# Editing a minibinder against a Triticum peptidase C1A papain C-terminal domain-containing protein

Target sequence: MAVAASVEAVNYLKTWRSIRLSVQELVDCNIENYGCNGGDYCYAFRYVKENGLTTESSYPYKARQGICRKLDKKVEGRISNFRYVRRDEDALEKAVAKQPVIVTVQGDHLQWYNRGIMDYKYDKRLTGWHAVLVVGYGTDSRGVKYWRIKNSWGKSWGEGGFGRIRRYVDDKRGALGIFVYRPVYPVLRT

Starting binder: MKWKLYNEEEITAIEAIIKKYDLDNASDKEVIKILSNFPYYVFLVDGKLKVIKEKDDQWIPVAEKE

Here is the predicted structure of the unmutated complex.
């Protein structure tokens, strides 16, 4: 879900046109893309780089893997590459100033999130990793710095489908383990 | 004015902020810092600052600085 959302966002920033890309195509067609070691985003982004991605309407979501049925479908989402971000607060801030960035956080804390700035420390016992899109950053009225994230759980989750995670914490792994895995973003052709 | 503005219902608010903080003359870093305190998302895309906002479950364009 995060890969499709990141491509949608970068395309929107370049064109001012919204597109909805197929997550199901990634589920069905992104099987064993060779040449990647260990990164979920590497396989998905490599697929999108090589093949493009069709729209949600032409390749609807089914919540389970099916047969790849990309034949004769119009490709709307193309990227030229993808890039990793160094796992620290300054590097992520610089990257987010230029485009949304995928991060992976401990999703165990997201289930009950309602509002405010999440400030949970990395907990190695929590293994429910979840990818979200960082779309901005700021400082609240009390001086607390945060990342603004967009989640994939609908408008009823959090702050209208968005959330805030504390940034510049003392733990190098970041709040909710946000820097345990490398952040990543797609690059469009110009 | 060095800003391209979008959506009539957004123009009054964003123009007021641009004028109040003199964003025509501010650096990209200063613009990002200032606008981050408002309900906007600001990105530097291909050398241009693009300002968007969330409305009705969609991103909408607000402004673009050349």
């Amino acid at each position: 879900m995060a890969v499709a959302a990141s491509v949608e966002a970068v395309n929107y920033l370049k064109t001012w046109r919204s597109i909805r890309l197929s997550v199901q195509e990634l589920v069905d067609c992104n099987i064993e893309n060779y040449g990647c070691n260990g990164g979920d985003y590497c396989y998905a982004f490599r697929y999108v780089k090589e093949n493009g991605l069709t729209t949600e309407s032409s390749y609807p979501y089914k919540a389970r893997q099916g047969i790849c049925r990309k034949l004769d479908k119009k490709v709307e989402g193309r990227i030229s590459n993808f890039r990793y971000v160094r796992r620290d607060e300054d590097a992520l801030e610089k990257a987010v100033a230029k485009q949304p960035v995928i991060v992976t956080v401990q999703g165990d804390h997201l289930q009950w999130y309602n509002r405010g700035i999440m400030d949970y420390k990395y907990d190695k016992r929590l293994t429910g990793w979840h990818a979200v899109l960082v779309v901005g950053y700021g400082t609240d009225s009390r001086g607390v710095k945060y990342w603004r994230i967009k989640n994939s759980w609908g408008k009823s989750w959090g702050e209208g489908g968005f959330g805030r995670i504390r940034r510049y914490v003392d733990d190098k792994r970041g709040a909710l383990g946000i820097f345990v895995y490398r952040p990543v973003y797609p690059v469009l052709r110009t | 004015m060095k800003w391209k503005l979008y959506n009539e219902e957004e123009i009054t608010a964003i123009e007021a902020i641009i004028k109040k903080y003199d964003l025509d003359n501010a650096s990209d870093k200063e613009v990002i810092k200032i606008l981050s305190n408002f309900p906007y998302y600001v990105f530097l895309v291909d050398g241009k600052l693009k300002v968007i906002k969330e409305k009705d479950d969609q991103w909408i364009p607000v402004a673009e600085k050349e």

All structures and outcomes here are computed rather than measured, and may not reflect real binding.

## Trial 1: F43I and I60L

With F43I and I60L, the binder is predicted to fall far short of the starting design, which remains the running best. Binder F43, on strand 2, lies against target L13, K98, Q99, P100 and V135, while I60, on strand 4, only grazes target Y12. The variant cannot be placed reliably on the target. Isoleucine probably fails to fill the space of the aromatic ring, although this trial does not separate the two edits.

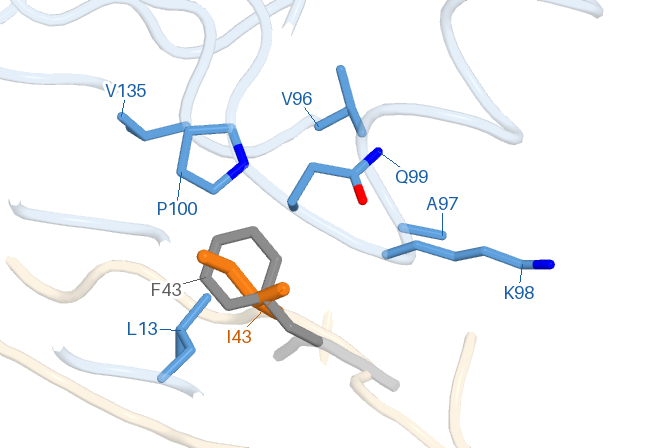
F43I beside target L13, K98, Q99, P100 and V135, with the old side chain in gray, the new one in orange and target residues in blue. Dashes in these pictures mark polar contacts in a single prediction; the text counts only contacts that most of the models share.

## Trial 2: Y41D and P61L

The Y41D/P61L variant is expected to bind about as well as the running best, and is not kept. On binder strand 2, Y41 rests against target V135 and R148. Aspartate keeps the V135 contact and forms a salt bridge with the arginine. On strand 4, L61 touches target W16 as proline does and adds a backbone hydrogen bond to target Y12.

The binder also shifts. Its helix 2 picks up contacts, including a salt bridge from K29 to target E93, but binder D46 loses its salt bridge to target K14 and binder K50 its hydrogen bond to target L13. Gains and losses may cancel.

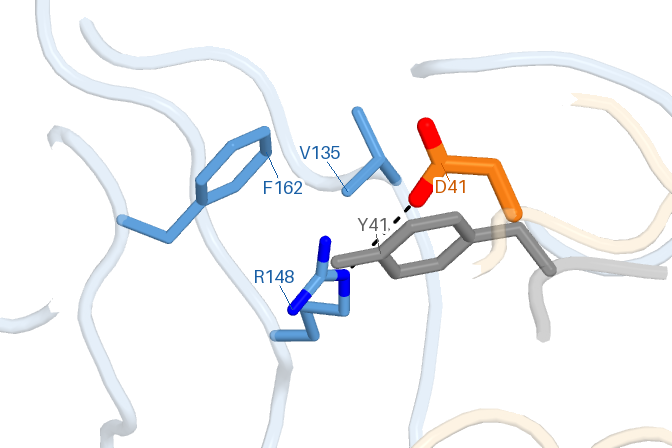
Y41D with target V135, R148 and F162.

## Trial 3: K33E and Y41E

Introduced together, K33E and Y41E greatly improve predicted binding, and both enter the running best. Binder K33, on helix 2, has no stable partner. Glutamate there lies along target Y137 and G138, hydrogen-bonds to T139 and forms a salt bridge with R167, despite the like charge of target E93 nearby. Binder E41 keeps the contact with target V135, reaches F162 and pairs with R148.

Helix 2 also engages target E93, A97 and Y146 through binder K29, I32 and S36, while binder D57 and W59 give up some contact. Matching acids to the target's arginines plausibly drives the gain, but neither edit can be credited alone.

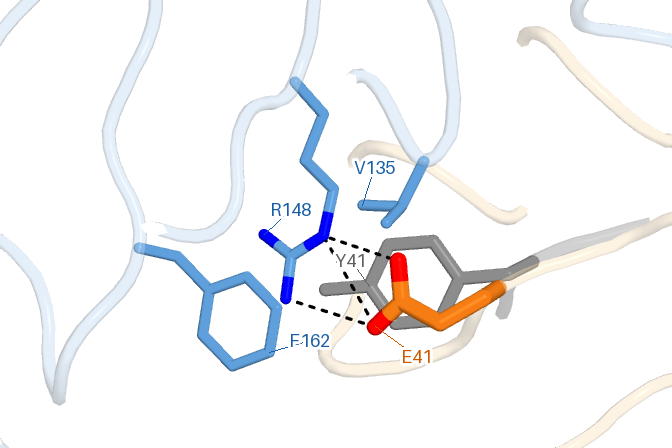
Y41E with target V135, R148 and F162.

## Trial 4: F38Y and D57V

Carrying F38Y and D57V, the binder is predicted to be far weaker than the running best, and both edits are dropped. Binder F38, on helix 2, only brushes target R148, and loop residue D57 is at the fringe of target R20 and K155. No dependable bound arrangement emerges for the variant. Such marginal contacts do not explain so large a change.

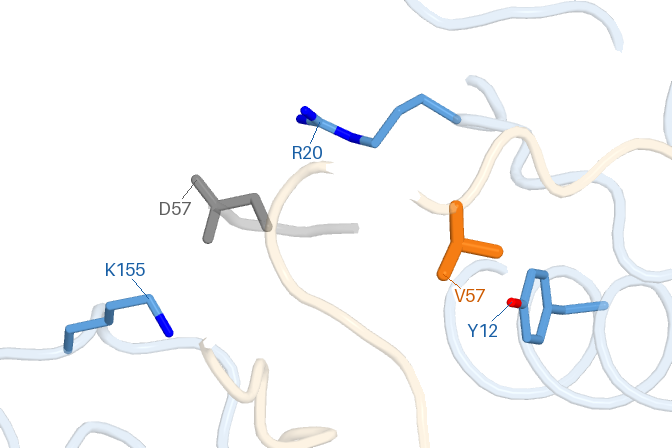
D57V near target Y12, R20 and K155, with the variant laid onto the earlier design's pose.

## Trial 5: Y6I

According to the prediction, Y6I likely has little effect on binding, so the running best keeps tyrosine. Binder Y6, on strand 1, leans on target W16, which the smaller isoleucine hardly reaches. Binder E64 comes into contact with W16, perhaps compensating, and binder E41 loses touch with target V135. The ring at position 6 appears dispensable in this design.

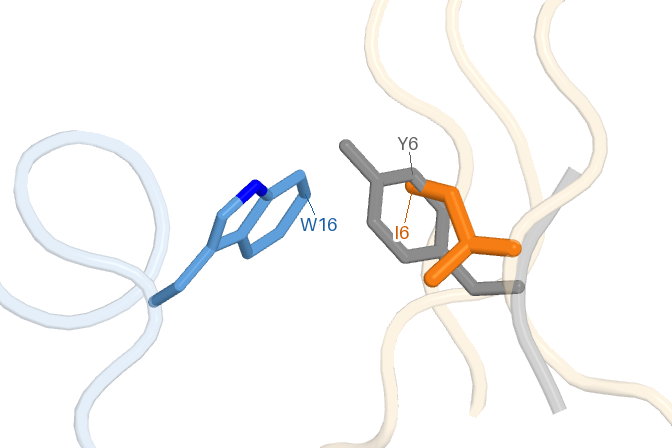
Y6I next to target W16.

## Trial 6: E41D and K50M

The E41D/K50M mutant is classed as affinity-enhancing by prediction and becomes the running best. On binder strand 3, K50 touches target W16 and hydrogen-bonds to the backbone of L13. Methionine gives up that bond and settles against target Y12, L13 and W16, a largely nonpolar patch that should suit a flexible, uncharged side chain.

The shorter D41 loses target F162 but holds V135 and the R148 salt bridge. Elsewhere, binder P39 meets R148, binder I52 leaves target L13 and W16, and binder S36 loses its backbone hydrogen bond to target Y146. The improvement belongs to the pair of edits.

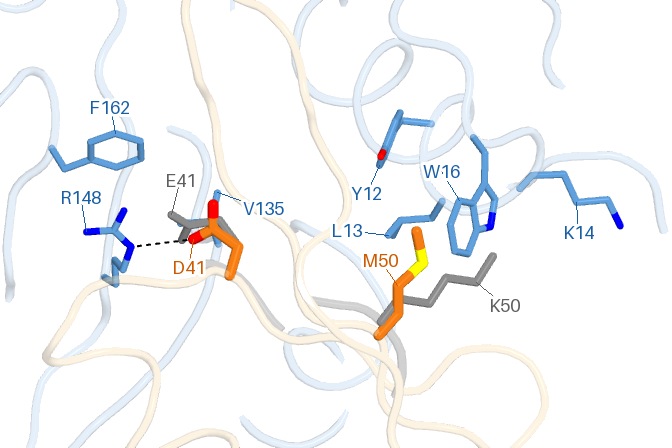
K50M and E41D with target Y12, L13, W16, V135, R148 and F162.

## Trial 7: K29L and P39V

Assessed with K29L and P39V, the binder is predicted to underperform the running best by a wide margin, and neither edit stays. Binder K29, on helix 2, forms a salt bridge with target E93 and lies against Y137. P39, in the following loop, touches target R148. The variant's placement is too uncertain to read new contacts. Leucine cannot supply the salt bridge, and branched valine may reshape the loop, so either edit could be responsible.

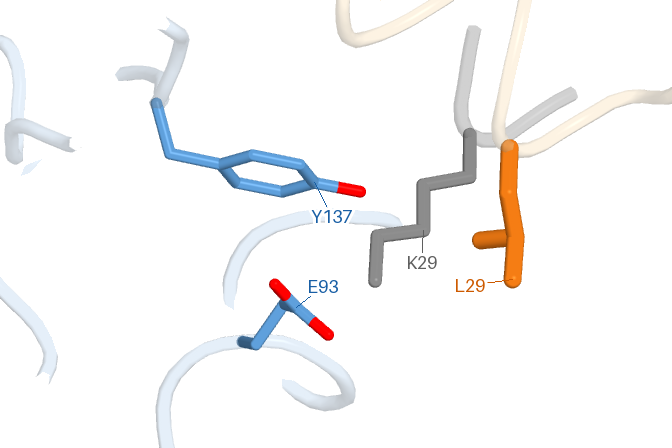
K29L with target E93 and Y137.

## Trial 8: I52F

The I52F variant is expected to be much less able to bind the target, so isoleucine stays. Binder I52, on strand 3, sits against target Y12. With phenylalanine there, no credible complex is obtained. The edit stands alone and keeps the position nonpolar, which suggests a problem of size or shape: the ring may crowd the target or the binder's own neighboring residues.

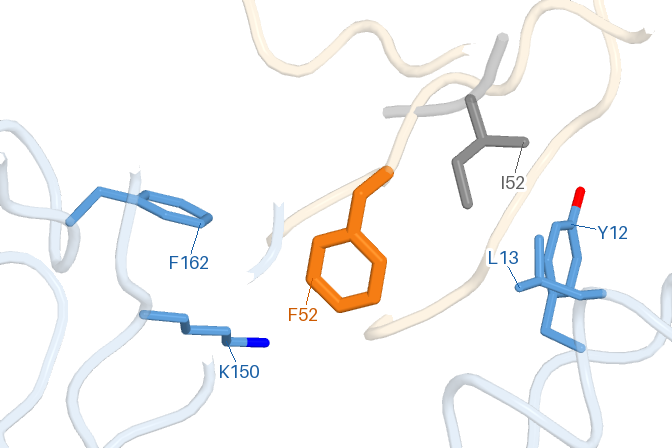
I52F near target Y12, L13, K150 and F162, with the variant laid onto the earlier design's pose.

## Trial 9: P39M

When introduced into this binder, P39M improves predicted binding and is carried forward. Methionine keeps the loop's contact with target R148 and adds a backbone hydrogen bond to it. Binder S36 and N37 gain hydrogen bonds to target Y146, though S36 loses its bond to the Y137 backbone, and binder W59 now touches target A9.

Replacing proline frees a backbone NH and relaxes the loop, which may let it fit the target strand carrying Y146 and R148. Valine also has that NH, yet the variant containing it fares badly in trial 7, so either side-chain shape matters too or K29L accounts for that loss.

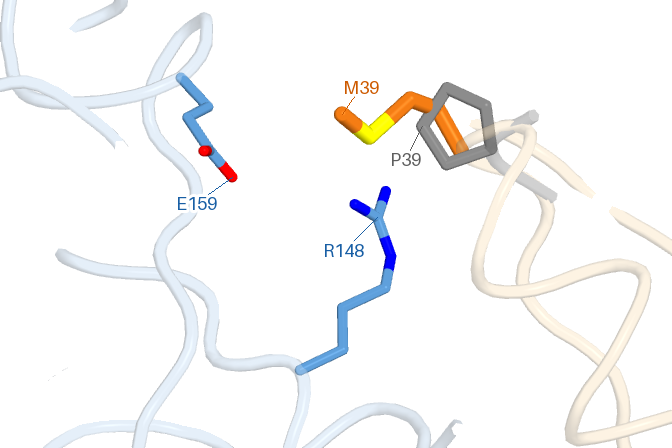
P39M with target R148 and E159.

## Trial 10: V42L and L44V

Carrying V42L and L44V, the binder is expected to be much weaker than the running best, which is unchanged. Both positions are on binder strand 2. V42 makes only glancing contact with target V96 and A97, while L44 forms a backbone-to-backbone hydrogen bond with A97. The variant has no trustworthy docked position. Valine could in principle make the same bond, so the contacts offer no direct explanation; the swap may disturb the binder's own core.

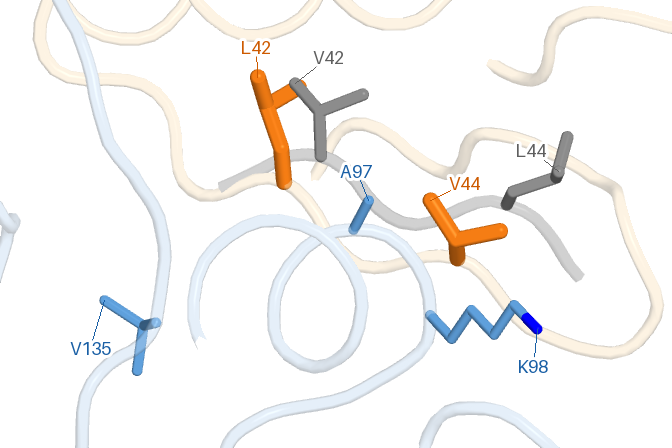
L44V and V42L with target A97, K98 and V135.

## Trial 11: Y6L and K20D

From what the model says, Y6L with K20D likely diminishes binding, and the pair is set aside. Leucine at binder position 6 retains little of the tyrosine's contact with target W16. Position 20, on binder helix 1, has no lasting target contact as lysine or aspartate. Since Y6I loosens the same contact at no clear cost, K20D is a plausible cause, perhaps because aspartate is poor in helices. A difference between leucine and isoleucine cannot be excluded.

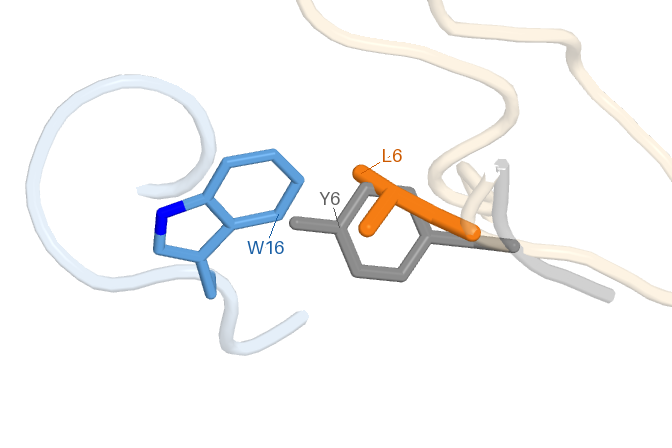
Y6L next to target W16.

## Trial 12: K65R

The K65R mutant is classed as roughly neutral in predicted affinity and is not adopted. Position 65 is on binder strand 4, where neither lysine nor arginine engages the target consistently. Keeping the charge at a position outside the interface would be expected to change little.

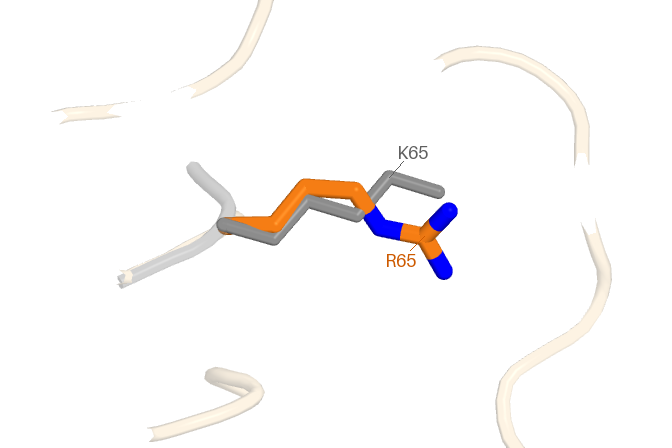
K65R, with no target residue close enough to be drawn.

## Trial 13: I32K and V45D

With I32K and V45D, the binder is predicted to underperform the running best, and both edits are discarded. Binder I32, on helix 2, rests on target A97 and Y137. Lysine keeps these, extends to V96 and G136, and hydrogen-bonds to the backbones of V96 and V135. On binder strand 2, position 45 trades nonpolar contact with target L13 for a salt bridge to K14. Binder E54 gains contact with target F162, while S36 no longer rests against target Y146.

The new polar contacts look attractive, but both edits put a charge where a hydrophobic side chain fits. Stripping water from those charges may cost more than the bonds return.

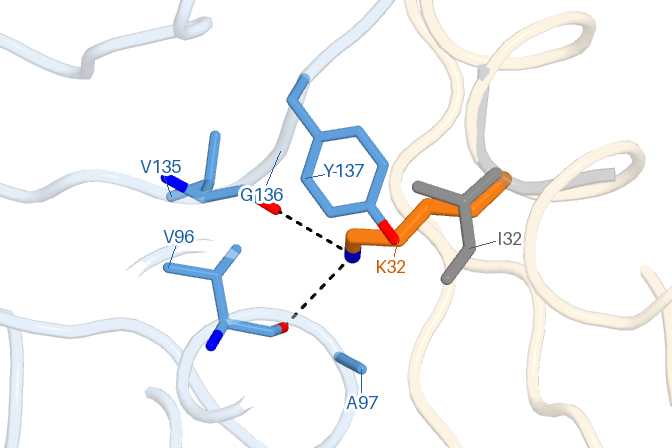
I32K with target V96, A97, V135, G136 and Y137.

## Trial 14: I52F

Made this time on the running best containing M39, the I52F variant is again expected to be far less able to bind, and is not kept. Binder I52 still contacts target Y12, and phenylalanine again leaves the complex unresolved. The repeat supports the inference that this site has little room for a ring.

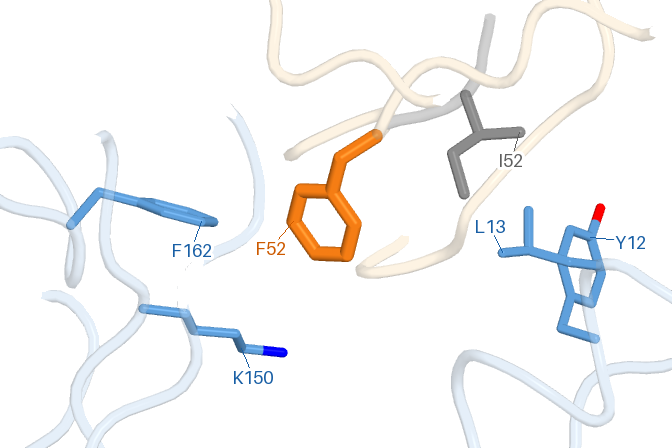
I52F with target Y12, L13, K150 and F162.

## Trial 15: M50Q and D57G

When introduced together, M50Q and D57G impair predicted binding, so the running best stands. Binder M50 spans target Y12, L13 and W16, whereas glutamine holds only W16. Loop position 57 stays at the edge of target R20 with either residue. The loss of nonpolar contact at position 50 is the likelier cause and agrees with trial 6, though glycine may also loosen the loop.

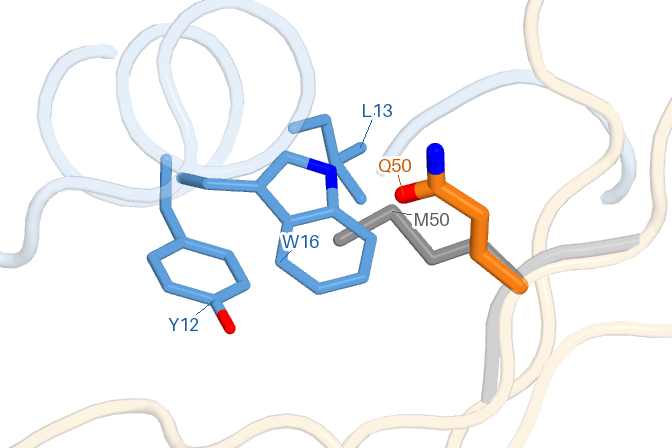
M50Q with target Y12, L13 and W16.

## Trial 16: E33L and P61A

Carrying E33L and P61A, the binder is predicted to be weaker than the running best, and neither edit is retained. Binder L33 still lies along target Y137 and G138 and removes the like charge near E93, but it forfeits the R167 salt bridge. Binder A61 keeps contact with target W16 and gains a backbone hydrogen bond to Y12, as L61 does in trial 2. Binder S36 gains hydrogen bonds to target Y137 and Y146, while binder K29 slips off Y137. The lost salt bridge may outweigh the gains, although P61A is not tested alone.

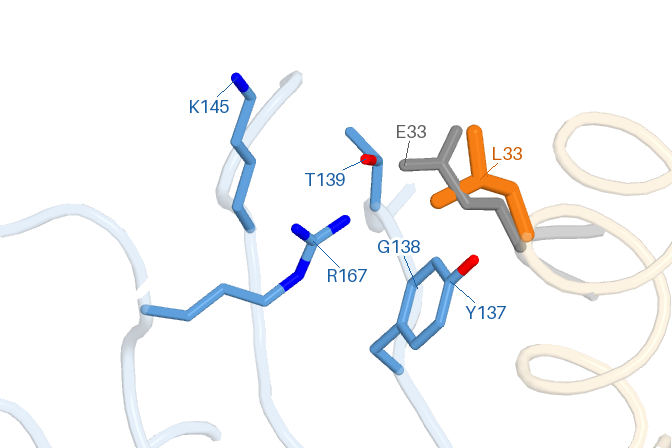
E33L with target Y137, G138, T139, K145 and R167.

## The overall best design

The best design comes from trial 9 and carries K33E, P39M, Y41D and K50M. It is predicted to bind far better than the starting design, with a confidently modelled interface.

Final binder: MKWKLYNEEEITAIEAIIKKYDLDNASDKEVIEILSNFMYDVFLVDGKLMVIKEKDDQWIPVAEKE

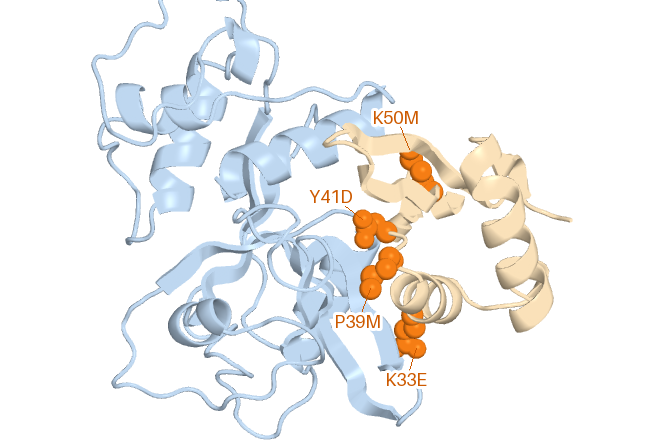
The whole final complex, with the target in pale blue, the binder in pale orange and side chains that differ from the start as orange spheres.

## What this target wants from a binder

The predictions favor nonpolar side chains over the target's Y12, L13 and W16 patch. Binder M50 spans it, supported by V45, I52, W59, P61 and the apparently replaceable Y6. Alongside, aromatic F43 fills the site between target L13, K98, Q99, P100 and V135, and the L44 backbone bonds to target A97.

They also favor complementary charges: acids at binder positions 33 and 41 for target R167 and R148, and lysine at 29 for target E93. Binder I32 supplies nonpolar contact with target A97 and Y137, and S36 and N37 hydrogen-bond to Y146. At position 39, methionine is preferred to proline, with its backbone bonding to R148.

The clearest thing to avoid is phenylalanine at binder position 52. Paired edits give less certain warnings against charges at 32 and 45, a polar residue at 50, removing the charge at 29 or 33, and reshaping positions 42 to 44. Extra hydrogen bonds do not guarantee better predicted binding when they come at the cost of a hydrophobic fit or a salt bridge.